Shaping a nanobody against ApaG

The target is the protein ApaG from Gammaproteobacteria: MNTAQLKLQQSIEVKVQPRYLPEHSNEELAEYTFAYTVRIANNSEQSVQLLARHWIITDGNNTIREVEGEGVVGQQPDIMPGESYSYSSGAILSTKTGTMEGSYKMRSFEGVDFNAIIEPFGLVHPNSLQ

The starting binder is a nanobody of 121 residues: QVQLQESGGGLVQAGGSLRLSCTYSGQGSIIVAMGWFRQAPGKERETVATISLIDGSTQYADAVKGRFTISRDNAKDTVYLEMNSLKPEDTAVYYCASYSVRKGVNDHLNWGQGTQVTVSS

Backbone model:
Amino acid sequence: MNTAQLKLQQSIEVKVQPRYLPEHSNEELAEYTFAYTVRIANNSEQSVQLLARHWIITDGNNTIREVEGEGVVGQQPDIMPGESYSYSSGAILSTKTGTMEGSYKMRSFEGVDFNAIIEPFGLVHPNSLQ
Amino acid sequence: QVQLQESGGGLVQAGGSLRLSCTYSGQGSIIVAMGWFRQAPGKERETVATISLIDGSTQYADAVKGRFTISRDNAKDTVYLEMNSLKPEDTAVYYCASYSVRKGVNDHLNWGQGTQVTVSS
């Protein structure tokens, strides 16, 4: 990873807010559905485009799944300097707890490919907090 | 698997209005977003409007802002595109699309078959 890639990576802030969706869950079948809202802030001086996502999802039994695909929710947004992009999606776990982490593949308008990092966050059913 | 069915396309005079409908269903899938896309002859398919089924937020292409409105009716499992002040440039095949998640599989995008909208001058 060269200096330009590192500067771009460090300038993209990814924040994720998860929540449990009881109306989309089936506890009898061990289907625990979580929504998560992602905010991607571009603090660099270049416009960037989100090209692809890579998620690593770990459930409460330490089973790991990876999800890769182009875009997010069918979009490859451009994010101008000082702006942010938000979207919501979901995950269905077989356990009441788990974690998600990963990266977005990005490209600056000057043609530099780099990754924006998604720091690990927890997916936690409300009853698991007692 | 998600199933999508569009309706409401047709021929309309410039300045007129149409409403497109897309009924969605799916066993074992959670639909997290819906959208309308369009493709004019000789052009690439482009996003028109999207709506999150999680928080209700919407996004629009610049060319349609202020003229088109995407909305949903959860009771009928239907998403609408209200198209007002139509222009000849809006002539295209309009596609409904869904973005869904399933247990144990990757997220994926599903497409409807499309409905023709023709705006005459």

All structures and binding effects here are computed, and none is measured. Residues are numbered sequentially along each chain, without an antibody numbering scheme.

The site is a surface of strands bordered by loops. The target's strands present Ala35, Arg53, Val67, Tyr85 and the stretch from Ser88 to Ile92, while its loops supply His24, Glu31, Val73 to Gln75, and Ser94. The nanobody meets them with all three CDR loops and framework Thr47. Each mutant is compared with the parent sequence, meaning the best design so far.

We begin with T50P and R102A. Binder Thr50 in CDR2 only grazes target Gln75, as Arg102 in CDR3 does target Ile92. Is this mutant worth pursuing for binding? Yes, it is predicted to bind better, and it becomes the parent sequence. Pro50 rests against target Gln75, and binder Ala33, Leu109 and Lys103 gain contacts with target Val73, Gly74 and Leu29, respectively. Closer packing may outweigh the loss of hydrogen bonds to target Ser88 and Tyr85, though neither substitution can take the credit alone.

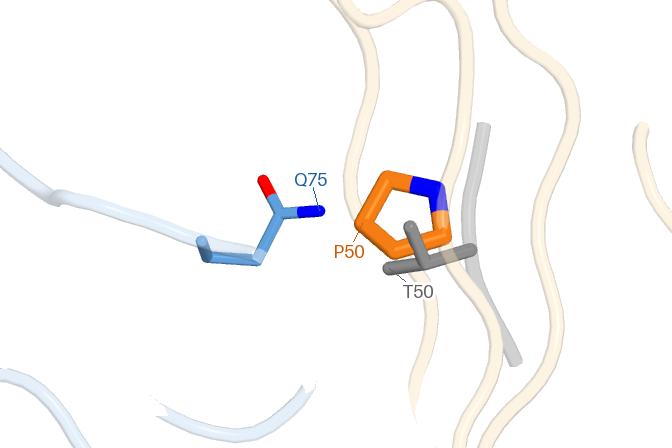
T50P beside target Gln75, with the old side chain gray, the new one orange and the target blue. Dashes in these pictures mark polar contacts in a single prediction; a bond that most other predictions lack is treated as absent in the text.

Now take S52H, D55S, K103H and L109W. Binder Ser52 and Asp55 brush target Ser88, and Leu109 lies against target Gly74. Binder Lys103 hydrogen-bonds to the target's Ser94 and the backbone of Leu29 and Ala30, while lying along Glu31 and Ile92. Are these substitutions expected to increase affinity? No, a large decrease is expected. The mutant cannot be placed reliably on the target, so there are no new contacts to read, but losing the lysine's network is a plausible cause.

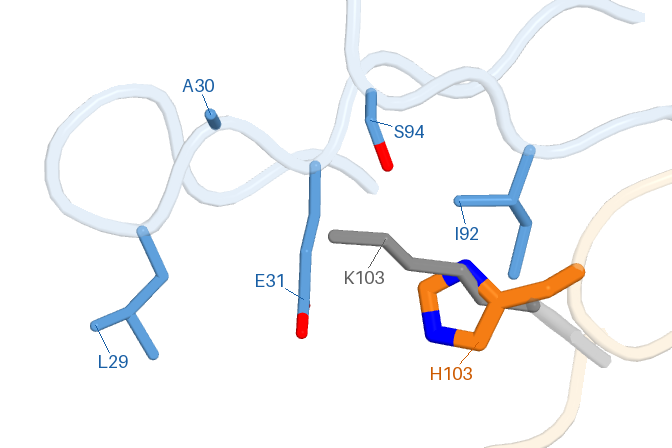
K103H with target Leu29, Ala30, Glu31, Ile92 and Ser94.

D55L with K103S changes the same lightly engaged aspartate and well-connected lysine. Is predicted binding lost? Yes, it declines sharply. Leu55 gains packing against target Thr37 and Ser88, but Ser103 keeps only a faint contact with target Ile92. Serine is probably too short to reach the loop that lysine holds.

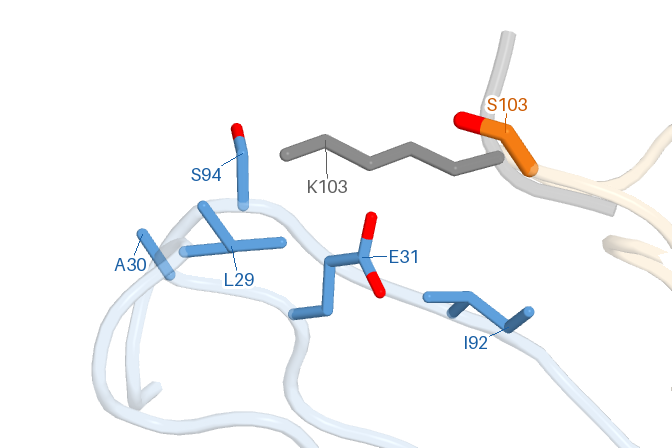
K103S with target Leu29, Ala30, Glu31, Ile92 and Ser94.

Y99K replaces a CDR3 tyrosine that packs against target Val73 and hydrogen-bonds to target Arg53. Is this one worth pursuing? No, it is predicted to bind far worse, and no trustworthy pose emerges. The substitution removes an aromatic ring from a hydrophobic contact and may bring a positive charge near the arginine, either of which could hurt.

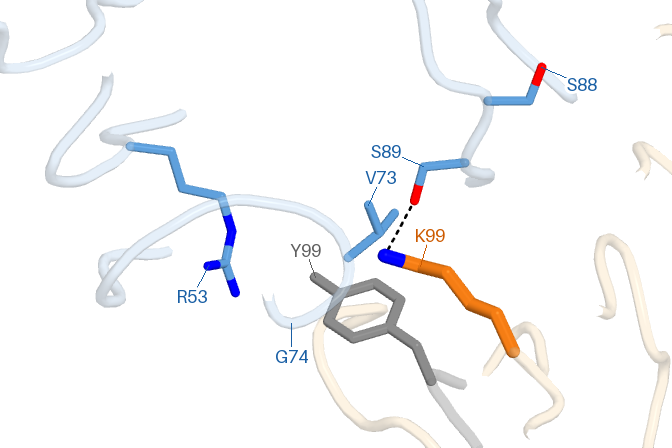
Y99K with target Arg53, Val73, Gly74, Ser88 and Ser89.

Consider Q59W with A102Y. Binder Gln59 skims target Tyr85 and Ser86, and Ala102 skims target Ile92. Should we expect higher affinity? No, we should expect a large drop. Trp59 finds no stable partner, Tyr102 still hardly meets Ile92, and binder Lys103 loses its bond to the backbone of target Leu29. The rings seem to add bulk without packing, although these small contact changes do not fully explain so large a fall.

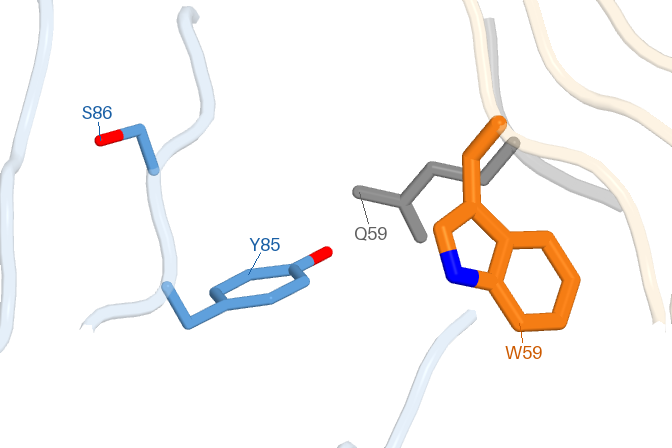
Q59W with target Tyr85 and Ser86.

In CDR1, I30F replaces an isoleucine that sits against target His24, Thr33 and Ile92. Is modelled binding lost? No, it is gained, and the mutant becomes the parent sequence. Phe30 keeps target His24 and Thr33 and trades Ile92 for Leu21. Elsewhere, binder Ile54 regains packing against target Ser89, while Lys103 loses its bond to target Ser94. The broad ring probably covers this patch better than isoleucine does.

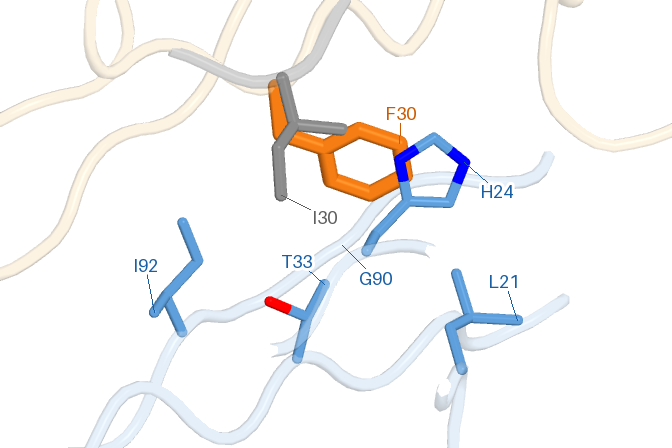
I30F with target Leu21, His24, Thr33, Gly90 and Ile92.

Next come A33R, P50N, D55E and D107N. Binder Ala33 and Pro50 pack against target Val73 and Gln75, Asp55 grazes target Ser88, and Asp107 forms a salt bridge with target Arg53. Is the combination worth pursuing? No, it is predicted to bind worse. Arg33 and Glu55 keep the old contacts, while Asn50 and Asn107 hydrogen-bond to target Gln75 and Ser89. Neutral Asn107 still touches Arg53 but cannot form the salt bridge, which may be the main cost.

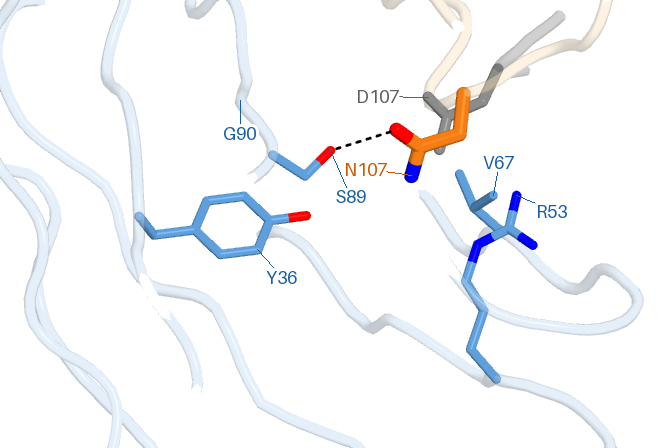
D107N with target Tyr36, Arg53, Val67, Ser89 and Gly90.

G104L puts a side chain on a CDR3 glycine that scarcely meets target Arg65. Is it expected to raise affinity? No, little change is expected, and the parent sequence stays. Leu104 makes no lasting contact, so its hydrophobic surface apparently goes unused. Neighbouring Lys103 recovers its bond to target Ser94 but lets go of target Leu29 and Glu31.

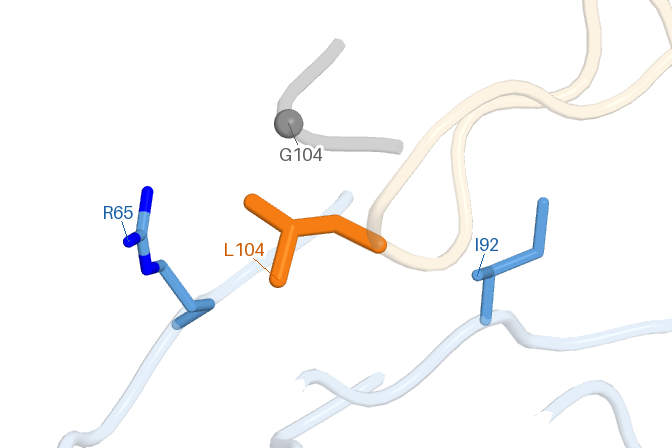
G104L with target Arg65 and Ile92, the old binder overlaid on the new pose.

Suppose we combine V32L, Y99W, K103N and N106E. Binder Val32 touches target Ser89, Tyr99 holds target Arg53 and Val73, Lys103 reaches between target Leu29 and Ser94, and Asn106 brushes target Glu66 and Val67. Is predicted binding lost? Yes, it falls steeply, and the binder shifts on the target. Leu32 and Trp99 still pack, and Glu106 pairs with target Arg53 and hydrogen-bonds to target Tyr36 and Ser89. Asn103, however, has no stable partner. Losing the lysine is again a likely cause, though the other substitutions may contribute.

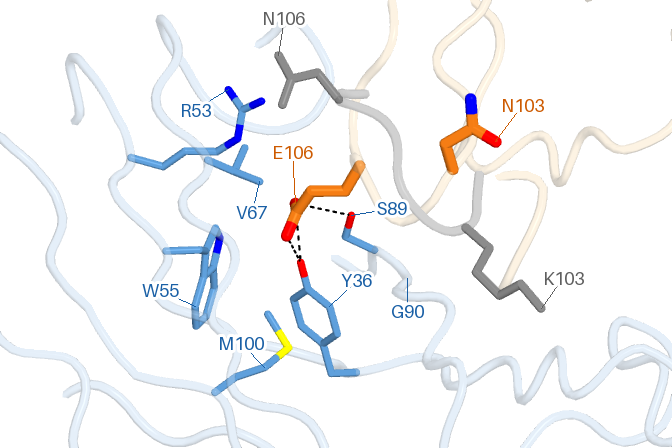
N106E and K103N with target residues including Tyr36, Arg53 and Ser89, the old binder overlaid on the new pose.

Another mutant carries P50T, S57K, Y99F and G104D. Binder Pro50 lies against target Gln75, Ser57 has no steady partner, Tyr99 engages target Arg53 and Val73, and Gly104 grazes target Arg65. Is it worth pursuing? Yes, it is predicted to bind better, and all four substitutions enter the parent sequence. The restored Thr50 hydrogen-bonds to target Gln75, Lys57 to the backbone of target Ser86, and Asp104 to target Ser94, while Asp55 regains its bond to target Ser88. Phe99 packs against target Val73 and Gly74, which suggests that the ring matters more than tyrosine's hydroxyl. The added polar contacts probably help, but their shares cannot be separated.

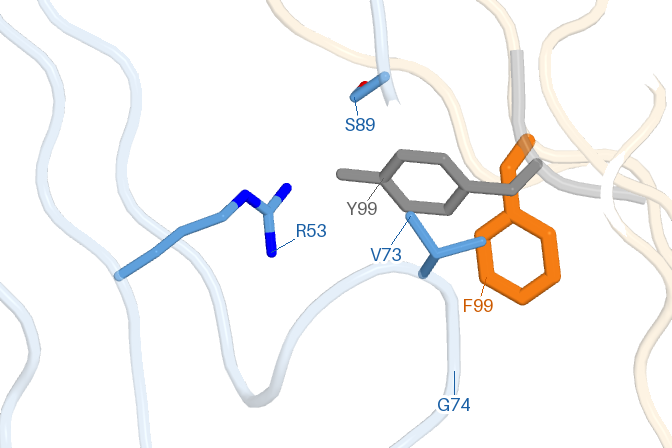
Y99F with target Arg53, Val73, Gly74 and Ser89.

D107E lengthens the binder acid that pairs with target Arg53 and leans on target Val67. Is an increase in affinity expected? No, it is expected to stay about the same, and the substitution is not kept. Glu107 retains the salt bridge and bonds to target Ser89, while binder Asp104 and Asn106 engage target Arg65. These extra contacts bring no clear gain, so charge seems to matter more than length here.

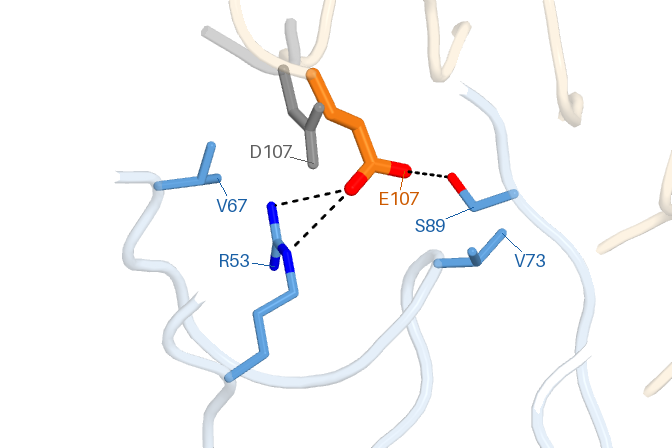
D107E with target Arg53, Val67, Val73 and Ser89.

Now combine F30H, D55A, V101L and D107N. Binder Phe30 covers target Leu21, His24 and Thr33, Asp55 bonds to target Ser88, Val101 sits on target Gly90 and Ile92, and Asp107 pairs with target Arg53. Is computed binding lost? Yes, by a wide margin. With no dependable pose, we can only infer that disturbing two packing sites while removing two engaged acids is too much.

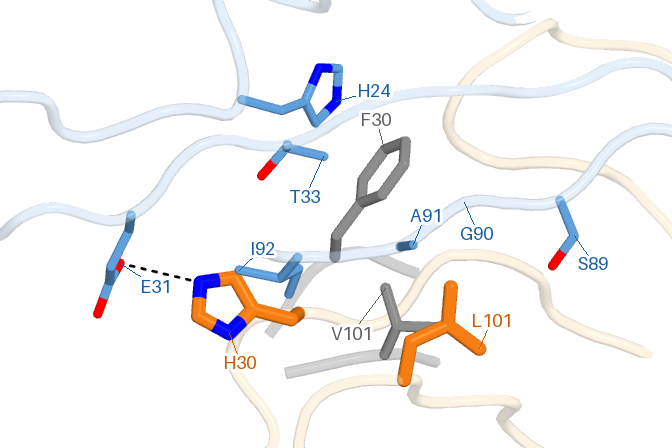
F30H and V101L with target residues including His24, Thr33, Gly90 and Ile92.

N106G removes a CDR3 side chain that just brushes target Glu66 and Val67. Is this mutant worth pursuing? Not for binding, which is predicted to be essentially unchanged, so the parent sequence stands. Gly106 lightly touches target Arg65 and Val67. The backbone of binder Asp107 gains a bond to target Arg53, while Asp55 loses its bond to target Ser88. The asparagine apparently contributes little.

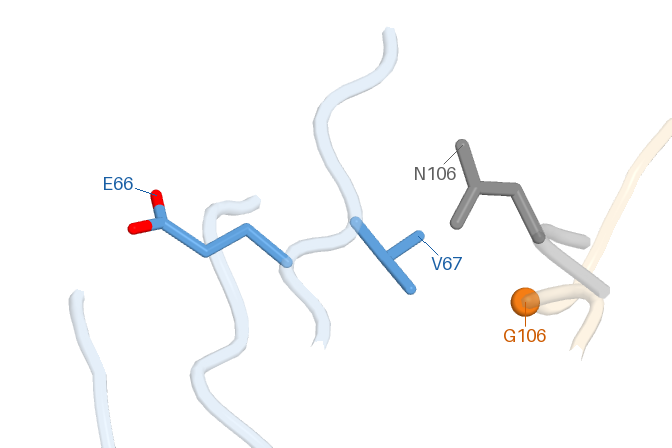
N106G with target Glu66 and Val67.

Take I54R with D104P. Binder Ile54 in CDR2 nestles against target Ala35, Ser88 and Ser89, and Asp104 bonds to target Ser94. Is the pair expected to increase affinity? No, a large decrease is expected. Arg54 touches target Leu21 and Ser88 but leaves Ala35 and Ser89. Pro104 meets target Arg65 and the backbone of Ile92, and binder Lys103 loses its bond to target Leu29. A long, charged side chain probably fits poorly where isoleucine sits, though the proline may share the blame.

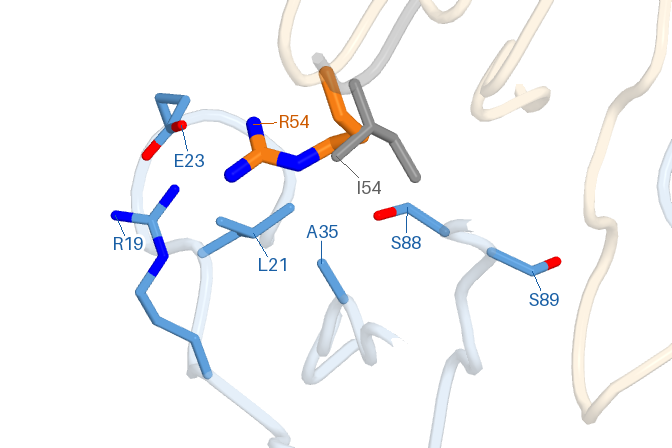
I54R with target residues including Leu21, Ala35, Ser88 and Ser89.

N106G and D107E now come together, changing the binder asparagine beside target Glu66 and Val67 and the aspartate paired with target Arg53. Is predicted binding lost? No, it is preserved at about the same level, and the parent sequence is retained. Gly106 makes only faint contacts, while Glu107 keeps the salt bridge and bonds to target Ser89. As with each substitution alone, keeping the charge pair appears to be enough.

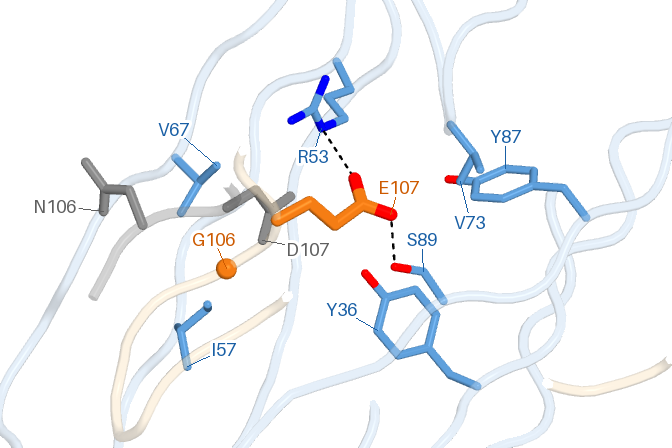
D107E and N106G with target residues including Arg53, Ile57, Val67 and Ser89.

I54Q puts an amide in place of the binder isoleucine lying on target Ala35, Ser88 and Ser89. Is it worth pursuing? No, it is predicted to bind far worse. Gln54 keeps only Ser88, and binder Asp55 and Gln59 lose their bonds to target Ser88 and Tyr85. Together with the arginine mutant, this suggests that a compact hydrophobic side chain here seats CDR2 on the strands.

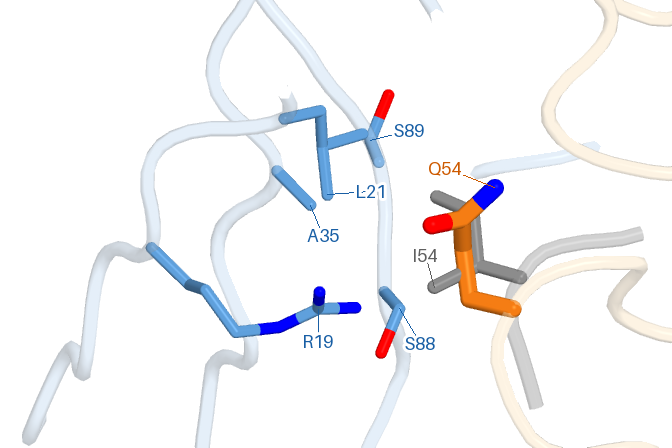
I54Q with target Arg19, Leu21, Ala35, Ser88 and Ser89.

Consider A102P, D104E, N106T and D107E, all in CDR3. Ala102 grazes target Ile92, Asp104 bonds to target Ser94, Asn106 skims target Glu66 and Val67, and Asp107 pairs with target Arg53. Should affinity be expected to rise? No, a decrease is expected. Contacts multiply, with Glu104 engaging target Arg65, Ile92 and Ser94, Thr106 touching target Trp55, and Glu107 adding target Val73 and Ser89. But Glu104 also comes close to the like charge of target Asp59, and binder Val101, next to the new proline, loses its packing against target Ile92. Either could outweigh the gains.

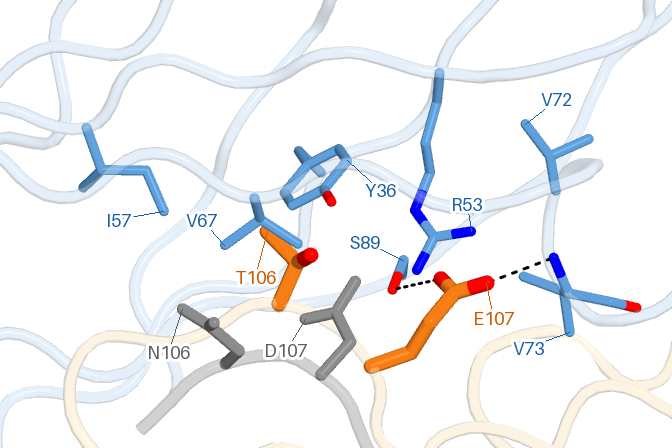
D107E and N106T with target residues including Arg53, Val67, Val73 and Ser89.

The best design is therefore the parent sequence established by P50T, S57K, Y99F and G104D. It differs from the start by I30F, S57K, Y99F, R102A and G104D, has a confidently modelled interface, and is predicted to bind far better than the starting nanobody.

Its sequence is: QVQLQESGGGLVQAGGSLRLSCTYSGQGSFIVAMGWFRQAPGKERETVATISLIDGKTQYADAVKGRFTISRDNAKDTVYLEMNSLKPEDTAVYYCASFSVAKDVNDHLNWGQGTQVTVSS

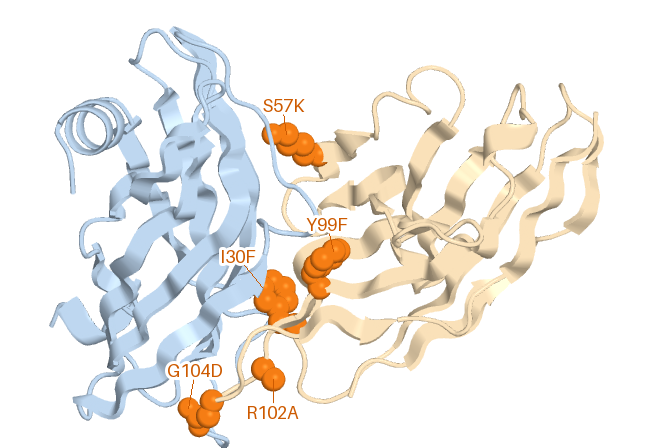
The final complex, with the target pale blue, the binder pale orange and side chains that differ from the start as orange spheres.

So what does ApaG want from a binder? The predictions favor hydrophobic side chains fitted to particular patches: Phe30 over target Leu21, His24 and Thr33, Ile54 over target Ala35, Ser88 and Ser89, and Phe99 against target Val73 and Gly74. Single substitutions support the importance of all three positions. Binder Val32 and Val101 add packing along target Ser89, Gly90 and Ile92, though neither is tested alone.

The predictions also favor a long Lys103 reaching the backbone of target Leu29, and an acid of either length at binder position 107 facing target Arg53. Every mutant lacking either feature fares worse, although always alongside other substitutions. Polar side chains at binder positions 50, 57 and 104, bonding to target Gln75, Ser86 and Ser94, are favored as part of a group, while position 106 can do without its side chain.

What the predictions discourage is a polar or charged residue at binder position 54, lysine at 99, large rings at 59 and 102 together, and possibly an acid at 104 long enough to approach target Asp59. They favor keeping the main packing and charge pairing intact over simply adding contacts.